A nanobody against a Paenibacillus helix-turn-helix regulator

The surface covered by the nanobody lay mostly on helices of the target, a helix-turn-helix transcriptional regulator from Paenibacillus, and mixed nonpolar side chains with acidic and basic ones. Every structure and binding effect described here was predicted by computation, not measured.

Target sequence: MLSLLVESGPETPTLQRESRAEIYVEQVIDFIEMNFSQKITIEDIAHLIGLNRSYLCSLFKQQMNISIQDYLIRYRMDMAAKMLGSTDLSIGDIARSVGYADPLLFSKMFKKVKGASPKHYRSATALT

Starting nanobody: EVQLVESGGGLVQAGGSLRLSCVASGIFYRFYYAAWYRQPPGNERDWVATIGIALTEYADSVKGRFTVSRDNAKNTLYLQMNSLEPEDTATYYCWDENRKIWGQGTLVTVSS

The predicted pose of the binder on its target:
């Protein structure tokens, strides 16, 4: 399904390059949304799309004003926040469900992104 | 340079509904972490709602009545406001967290 948007073709005029840039950006986003629970690397995404890693990173940052890595981190933390509010899963299970093997690293990043630890976030959401 | 322009404000009776739009200028634009704030007359700007990549959050005072959404194909952020109350009277601003830019605001007046 996501692969239907692979292969934008070779060099093109400036206007067509912007259209292709949007397609490449959408492919990165779709890949992240389909695979966020697994270990993924920027190299894997670049290889799948058939682009140079540095070019893909520059293109994504230019279009989105956020790096691919930061987008992935924020997506994972948003999904974790959903699970914290809607399930009884342990913090460790949620961490693994969003692609973090280490629950301590997950908790540190969650606090950095969401402003509260997973435990405190869950308590605040459950009381609503 | 990217600009955010809110629209959809106006006068509405209590209990009514209104949908605000925030349109981003630019060739390609996506809202990722964005928010609505409001400034009641004579008061500070208060947080209303935030839309992240996969999660939305609301201030307690608007939960169940307001819904934030986005349509990135149109570079637009929306705030649907239902069951409006006089205390919802304010100038409403959109905020793009990633780019650190504010819109210019749209006035909402809710009469009793």
């Amino acid at each position: 399904m996501l692969s239907l948007l692979v292969e934008s073709g070779p060099e093109t005029p400036t206007l067509q390059r912007e259209s292709r840039a949007e397609i490449y950006v959408e492919q990165v986003i779709d890949f992240i949304e389909m695979n966020f629970s697994q270990k993924i690397t920027i190299e894997d995404i670049a290889h799948l799309i058939g682009l140079n890693r540095s070019y893909l990173c520059s293109l994504f940052k230019q279009q989105m004003n956020i790096s691919i890595q930061d987008y992935l981190i924020r997506y994972r933390m948003d999904m974790a926040a959903k699970m914290l509010g809607s399930t009884d899963l342990s913090i460790g299970d949620i961490a693994r469900s969003v692609g973090y093997a280490d629950p301590l690293l997950f908790s540190k990043m969650f606090k950095k992104v969401k402003g509260a630890s997973p435990k405190h976030y869950r308590s605040a959401t459950a009381l609503t | 340079e990217v600009q955010l322009v809110e629209s959809g404000g106006g006068l509405v009776q209590a209990g009514g509904s209104l949908r605000l739009s925030c349109v981003a200028s630019g060739i390609f634009y996506r809202f990722y972490y964005a928010a609505w704030y409001r400034q009641p007359p004579g008061n500070e700007r208060d947080w209303v709602a935030t839309i992240g990549i996969a999660l939305t959050e609301y201030a307690d005072s608007v939960k169940g009545r307001f819904t934030v959404s986005r349509d990135n194909a149109k570079n637009t952020l929306y705030l649907q406001m239902n069951s409006l109350e006089p205390e919802d009277t304010a100038t409403y601003y959109c905020w793009d967290e990633n780019r650190k830019i504010w819109g210019q605001g749209t006035l909402v007046t809710v009469s009793s």

Numbering runs sequentially along each chain, without an antibody scheme. Mutated residues belong to the binder, and the partners they contact belong to the target. Each step was made on, and compared with, the best design so far.

Step 1 was R30V/I53M. In CDR1, R30 formed a salt bridge with target E26 and lay against I29 and M64; in CDR2, I53 packed against Y71, R74 and Y75. The score was about level, and the starting design stayed. V30 reached only M64, while M53 kept isoleucine's contacts, suggesting some latitude at both positions.

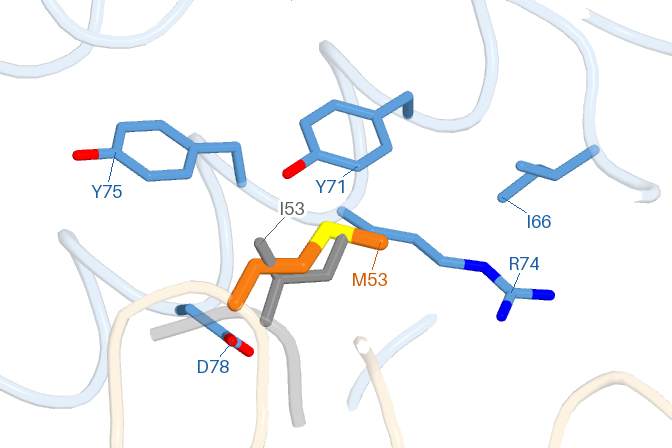
I53M near target Y71, R74 and Y75, with the old side chain gray, the new one orange and target residues blue. Here and below, any dashes link polar atoms that lie close in one sampled model; the description keeps to bonds found in a majority of the models.

Step 2, Y33M/N98Y, replaced a CDR1 tyrosine hydrogen-bonded to target D78 and K114 and a CDR3 asparagine bonded to N65 and R74. The variant was expected to be a far weaker binder and was dropped. No reliable binding arrangement emerged, so contacts could not explain the loss.

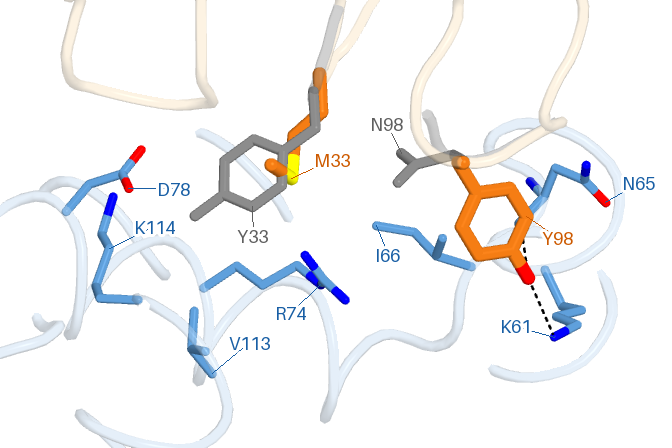
N98Y/Y33M near target N65, R74, D78 and K114.

Step 3 introduced F28M/G52Q/L55I. F28 rested on target E22, G52 grazed D78, and L55 lay against D78 and K82. Predicted binding hardly changed, and the mutations were not kept. M28 moved to Q63 and I55 matched leucine's contacts. Q52 bonded to K114, but binder Y33 lost its bonds to D78 and K114, perhaps cancelling the gain.

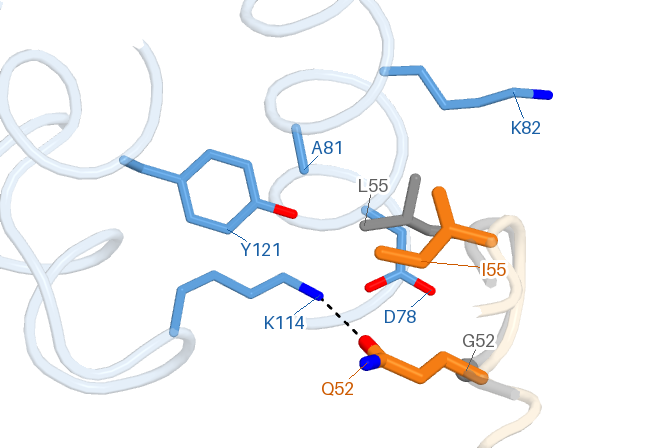
L55I/G52Q near target D78, K82 and K114.

In step 4, F28L/I53W altered the residues lying on target E22 and on Y71, R74 and Y75. The design was far inferior by the score and was discarded. Its placement was uncertain; tryptophan may have been too bulky for the isoleucine site.

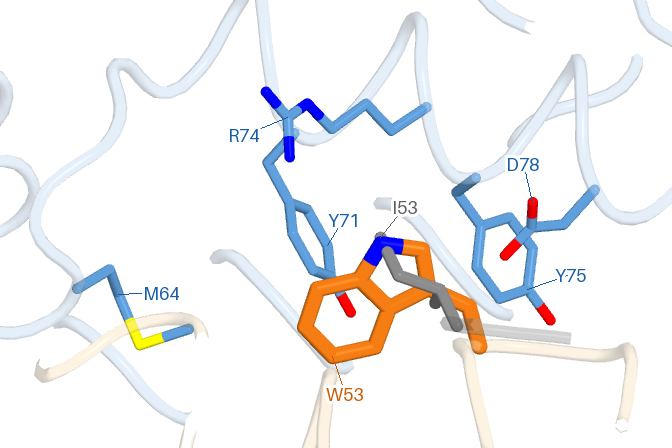
I53W near target Y71, R74 and Y75.

Step 5 made Y32N/L55F, where Y32 had covered target M64 and Y71, and L55 had met D78 and K82. A far weaker binder was expected, so the starting design remained. No convincing complex was obtained. Lost nonpolar surface at 32 and crowding at 55 were both possible causes.

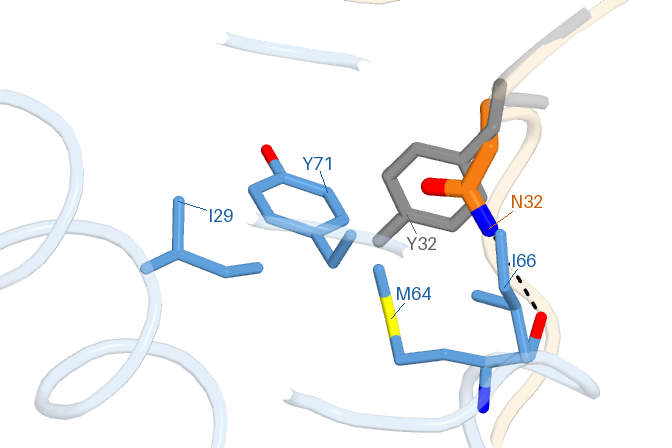
Y32N near target I29, M64 and Y71.

Step 6, Y32F/Y33Q, changed the tyrosine on target M64 and Y71 and its neighbor, which bonded to D78 and K114. This design was superior by the score and became the best so far. F32 added contact with I66, whereas Q33 only brushed R74. Removing the hydroxyl at 32 plausibly suited this nonpolar patch, although the mutations were not tested separately.

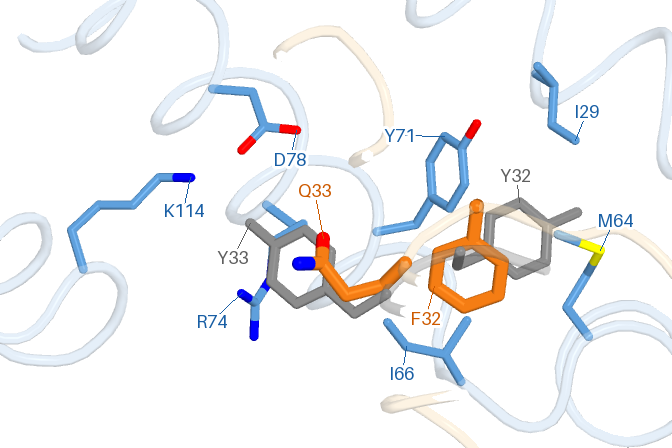
Y32F/Y33Q near target M64, I66, Y71 and D78.

Step 7 combined Q33Y/A54V/N98F. Q33 had little contact, A54 lay against target Y75 and M79, and N98 now bonded to the backbone of M64 and N65. The result was expected to be a stronger binder and was carried forward. F98 spread over M64, I66, Y71 and R74, V54 added packing against D78, and the restored Y33 skimmed M64 and Y71. Binder E57 and E97 gained salt bridges to target K114 and R74, respectively. Fuller nonpolar coverage probably helped, though no single mutation could be credited.

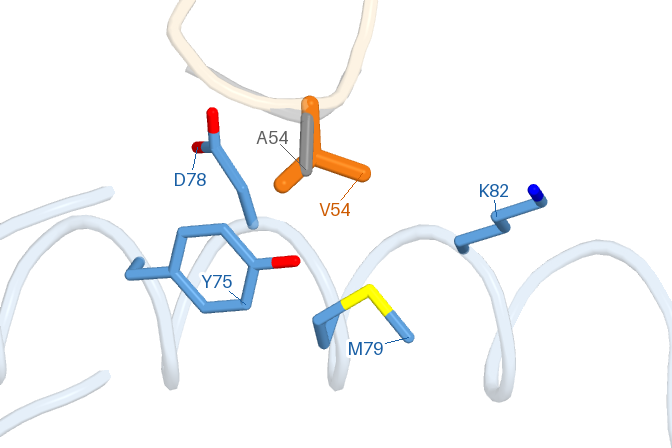
A54V near target Y75, D78 and M79.

Step 8 shortened two CDR2 side chains with L55V/E57D. L55 touched target A81 and K82, while E57 paired with K114 and hydrogen-bonded to Y121. The variant proved superior by the score and was adopted. Those contacts survived, V55 added a backbone bond to D78, D57 packed against Y121, and binder V54 reached K82. Shorter side chains may have let the loop sit closer.

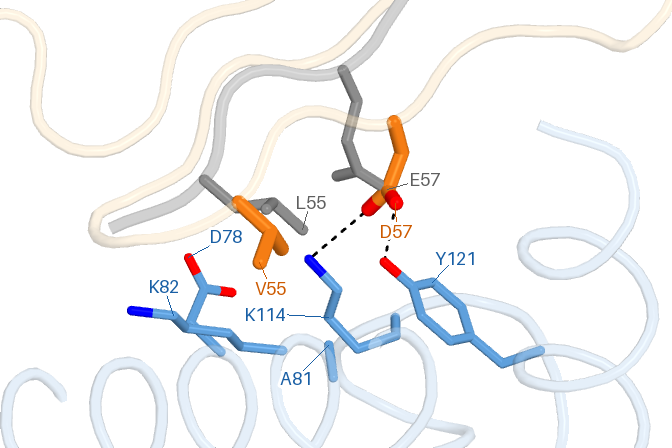
L55V/E57D near target D78, K82, K114 and Y121.

Step 9 was I27T/F28L/E97D. I27 grazed target E22, F28 rested on it, and E97 paired with R74. With the score essentially unchanged, the step 8 design stayed. T27 made no lasting contact, while L28 and D97 kept their predecessors' partners, which probably explained the tolerance.

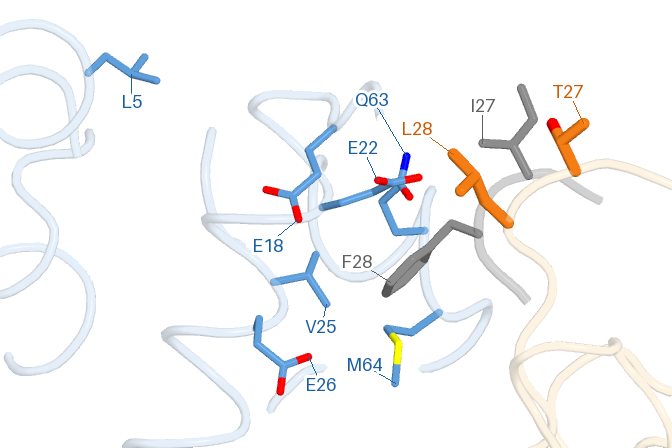
F28L/I27T near target E22 and E26.

In step 10, G52Y/R99V replaced a glycine skimming target D78 and an arginine that bonded to the Q63 backbone and lay along N65. The variant was expected to be a weaker binder and was set aside. Both new residues made only glancing contact, and the salt bridges to K114 and R74 disappeared, suggesting a disturbance beyond the mutated sites.

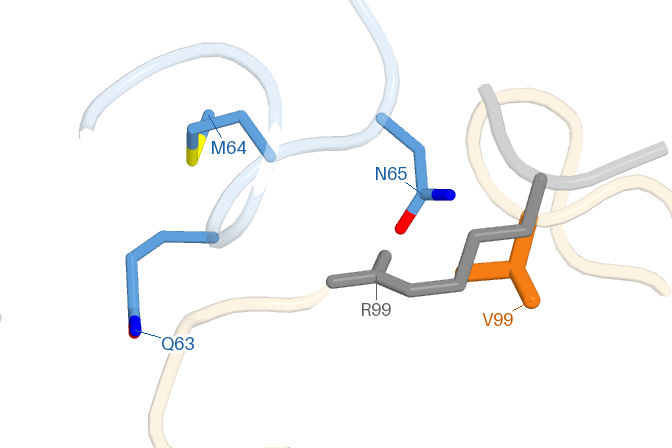
R99V near target Q63 and N65.

Step 11 introduced F28Y/I53A/F98E. F28 sat on target E22, I53 on Y71, R74 and Y75, and F98 on M64, I66, Y71 and R74. Far inferior by the score, the design was rejected. Y28 made little contact, A53 lost Y71 and R74, and E98 left M64 and Y71, pairing with R74 in place of binder E97. A relocated salt bridge apparently could not repay the lost packing.

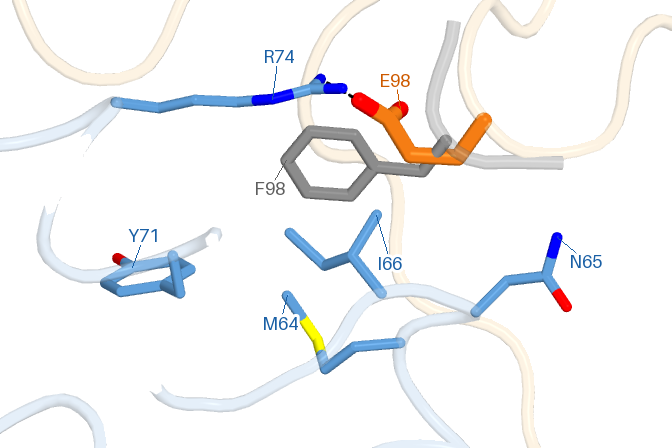
F98E near target M64, I66, Y71 and R74.

Step 12, F28M/F32R/F98M, replaced the ring on target E22, the ring on I29, M64 and Y71, and the ring spanning M64, I66, Y71 and R74. Predicted binding was far weaker, and nothing was kept. The variant could not be placed with confidence; a charge in the nonpolar patch was one plausible cause.

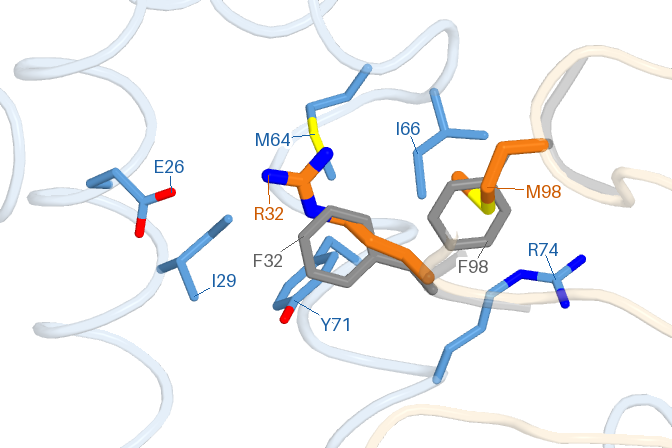
F98M/F32R, laid onto the earlier design's pose, near target I29, M64, I66 and Y71.

Step 13 made V55L/D57E/R99K. V55 contacted target D78, A81 and K82, D57 held K114 and Y121, and R99 met Q63 and N65. The design was inferior by the score and was dropped. E57 kept its partners, but L55 lost K82 and the backbone bond to D78, and K99 lost N65. This was consistent with shorter CDR2 residues fitting better, though R99K may have contributed.

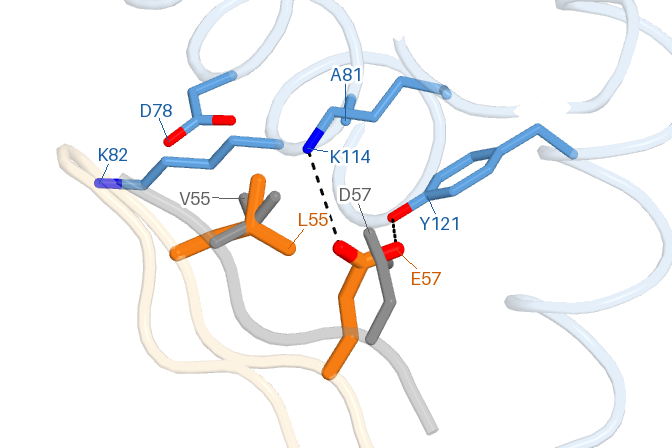
V55L/D57E near target D78, K82, K114 and Y121.

Step 14, F28G/V54L, changed the ring on target E22 and the valine against Y75, D78, M79 and K82. The variant was expected to bind about equally well and was not adopted. G28 hardly reached E22, and L54 kept all of valine's partners except K82. The ring at 28 therefore seemed to contribute little.

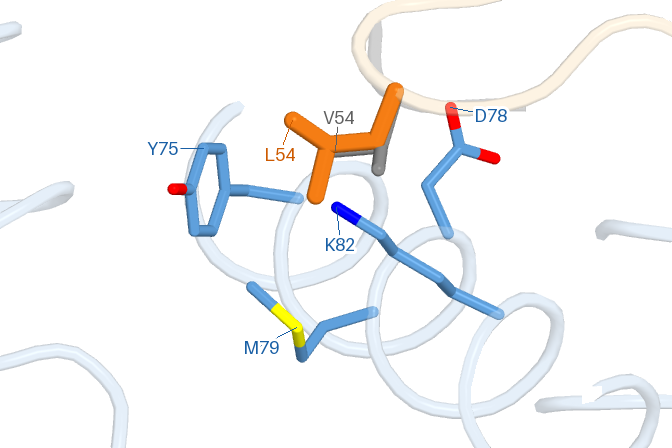
V54L near target Y75, D78, M79 and K82.

Step 15 was Y33D/F98Y. Y33 by now bonded to target D78 and K114 again, and F98 covered M64, I66, Y71 and R74. A far weaker binder was predicted, and the pair was discarded. D33 paired with R74 but sat near the like-charged D78, Y98 left M64 and Y71, and binder D57 lost K114 and Y121. Repulsion and a hydroxyl ill suited to the nonpolar patch may both have mattered.

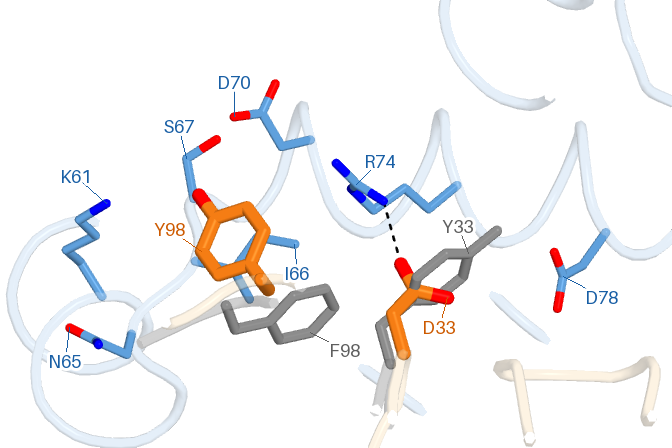
F98Y/Y33D near target N65, I66, R74 and D78.

In step 16, F28R/Y33K replaced the ring on target E22 and the tyrosine bonded to D78 and K114. The result was far inferior by the score and was not retained. R28 gained a salt bridge with E22, but K33 lost the tyrosine's bonds and approached the positive R74, the likelier source of the penalty.

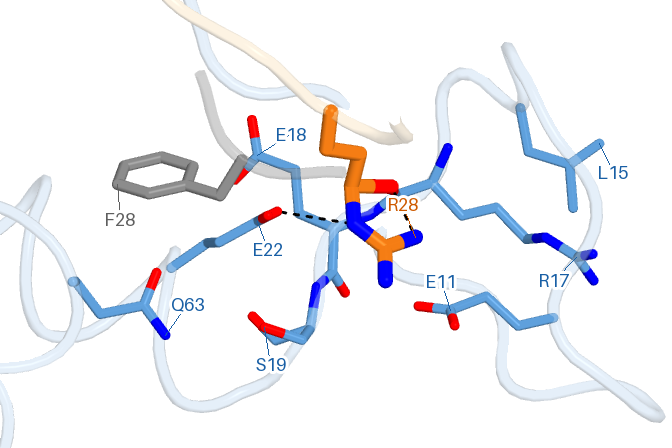
F28R near target S19 and E22.

Step 17 introduced R30K/F98L, at the salt bridge to target E26 and the ring over M64, I66, Y71 and R74. The variant was expected to be a far weaker binder and was rejected. K30 preserved the bridge, whereas L98 reached only I66 and R74, suggesting that leucine was too small to cover the patch.

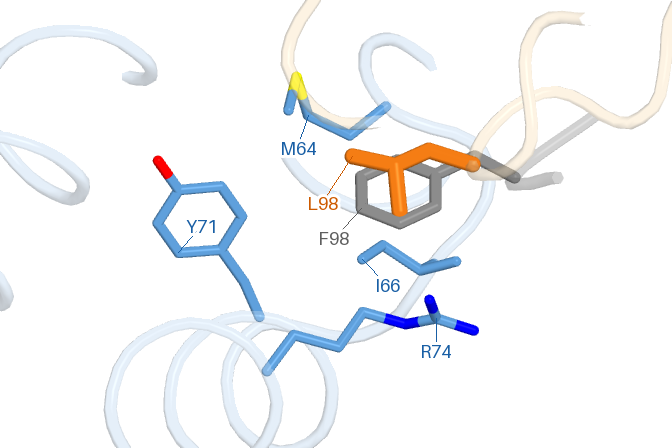
F98L near target M64, I66, Y71 and R74.

Step 18, R30Y/F98N, altered the same arginine paired with target E26 and the same ring on the M64 patch. This design was also far inferior by the score and was dropped. Y30 traded the bridge for packing on I29 and M64. N98 bonded to M64 and N65 but left I66, Y71 and R74, and binder D57 lost its polar contacts. The missing ring again seemed the likely cause.

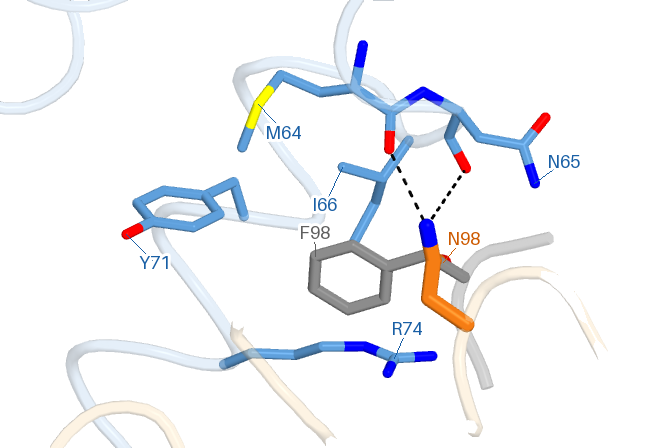
F98N near target M64, N65, I66 and Y71.

Step 19 made R30H/I53L, changing the partner of target E26 and the residue against Y71, R74 and Y75. The score barely moved, and the best design so far stood. H30 had no stable contact, while L53 reproduced isoleucine's, suggesting that the E26 bridge was dispensable.

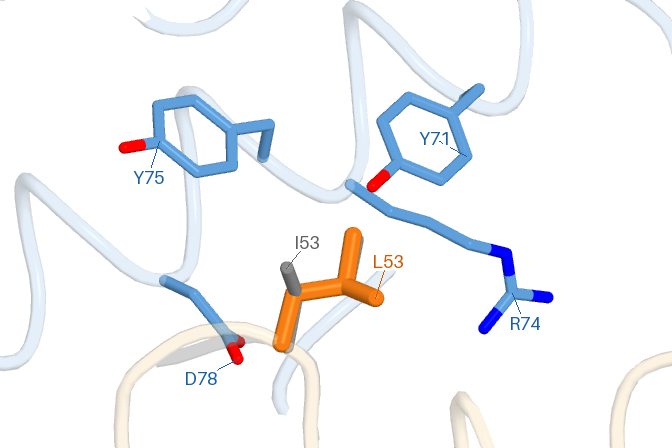
I53L near target Y71, R74 and Y75.

The best design overall came from step 8 and carried Y32F/A54V/L55V/E57D/N98F. It was expected to be a far stronger binder than the start, and its interface was predicted with confidence.

Final nanobody: EVQLVESGGGLVQAGGSLRLSCVASGIFYRFFYAAWYRQPPGNERDWVATIGIVVTDYADSVKGRFTVSRDNAKNTLYLQMNSLEPEDTATYYCWDEFRKIWGQGTLVTVSS

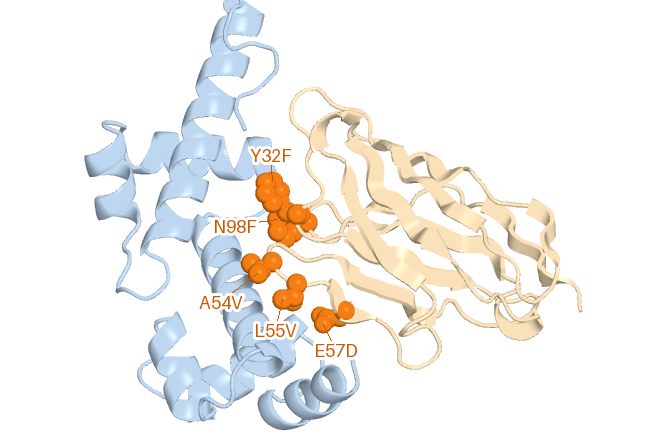
The final complex, with the target pale blue, the binder pale orange and side chains that differ from the start as orange spheres.

The predictions favored phenylalanines at binder positions 32 and 98, together covering target I29, M64, I66 and Y71. In CDR2 they favored a medium-sized nonpolar residue at 53 against Y71, R74 and Y75, valine or leucine at 54, and valine at 55, with backbone bonds to target D78. Around this core, they favored aspartate at 57 for target K114 and Y121, an acid at 97 for R74, arginine at 99 for Q63 and N65, and an uncharged residue such as tyrosine at 33. Binder positions 27, 28 and 30 appeared tolerant. Although always tested alongside other mutations, the changes to avoid were replacing F98, putting strongly polar residues at 32, placing either charge at 33, shrinking 53 to alanine, and adding bulky rings at 52, 53 or 55.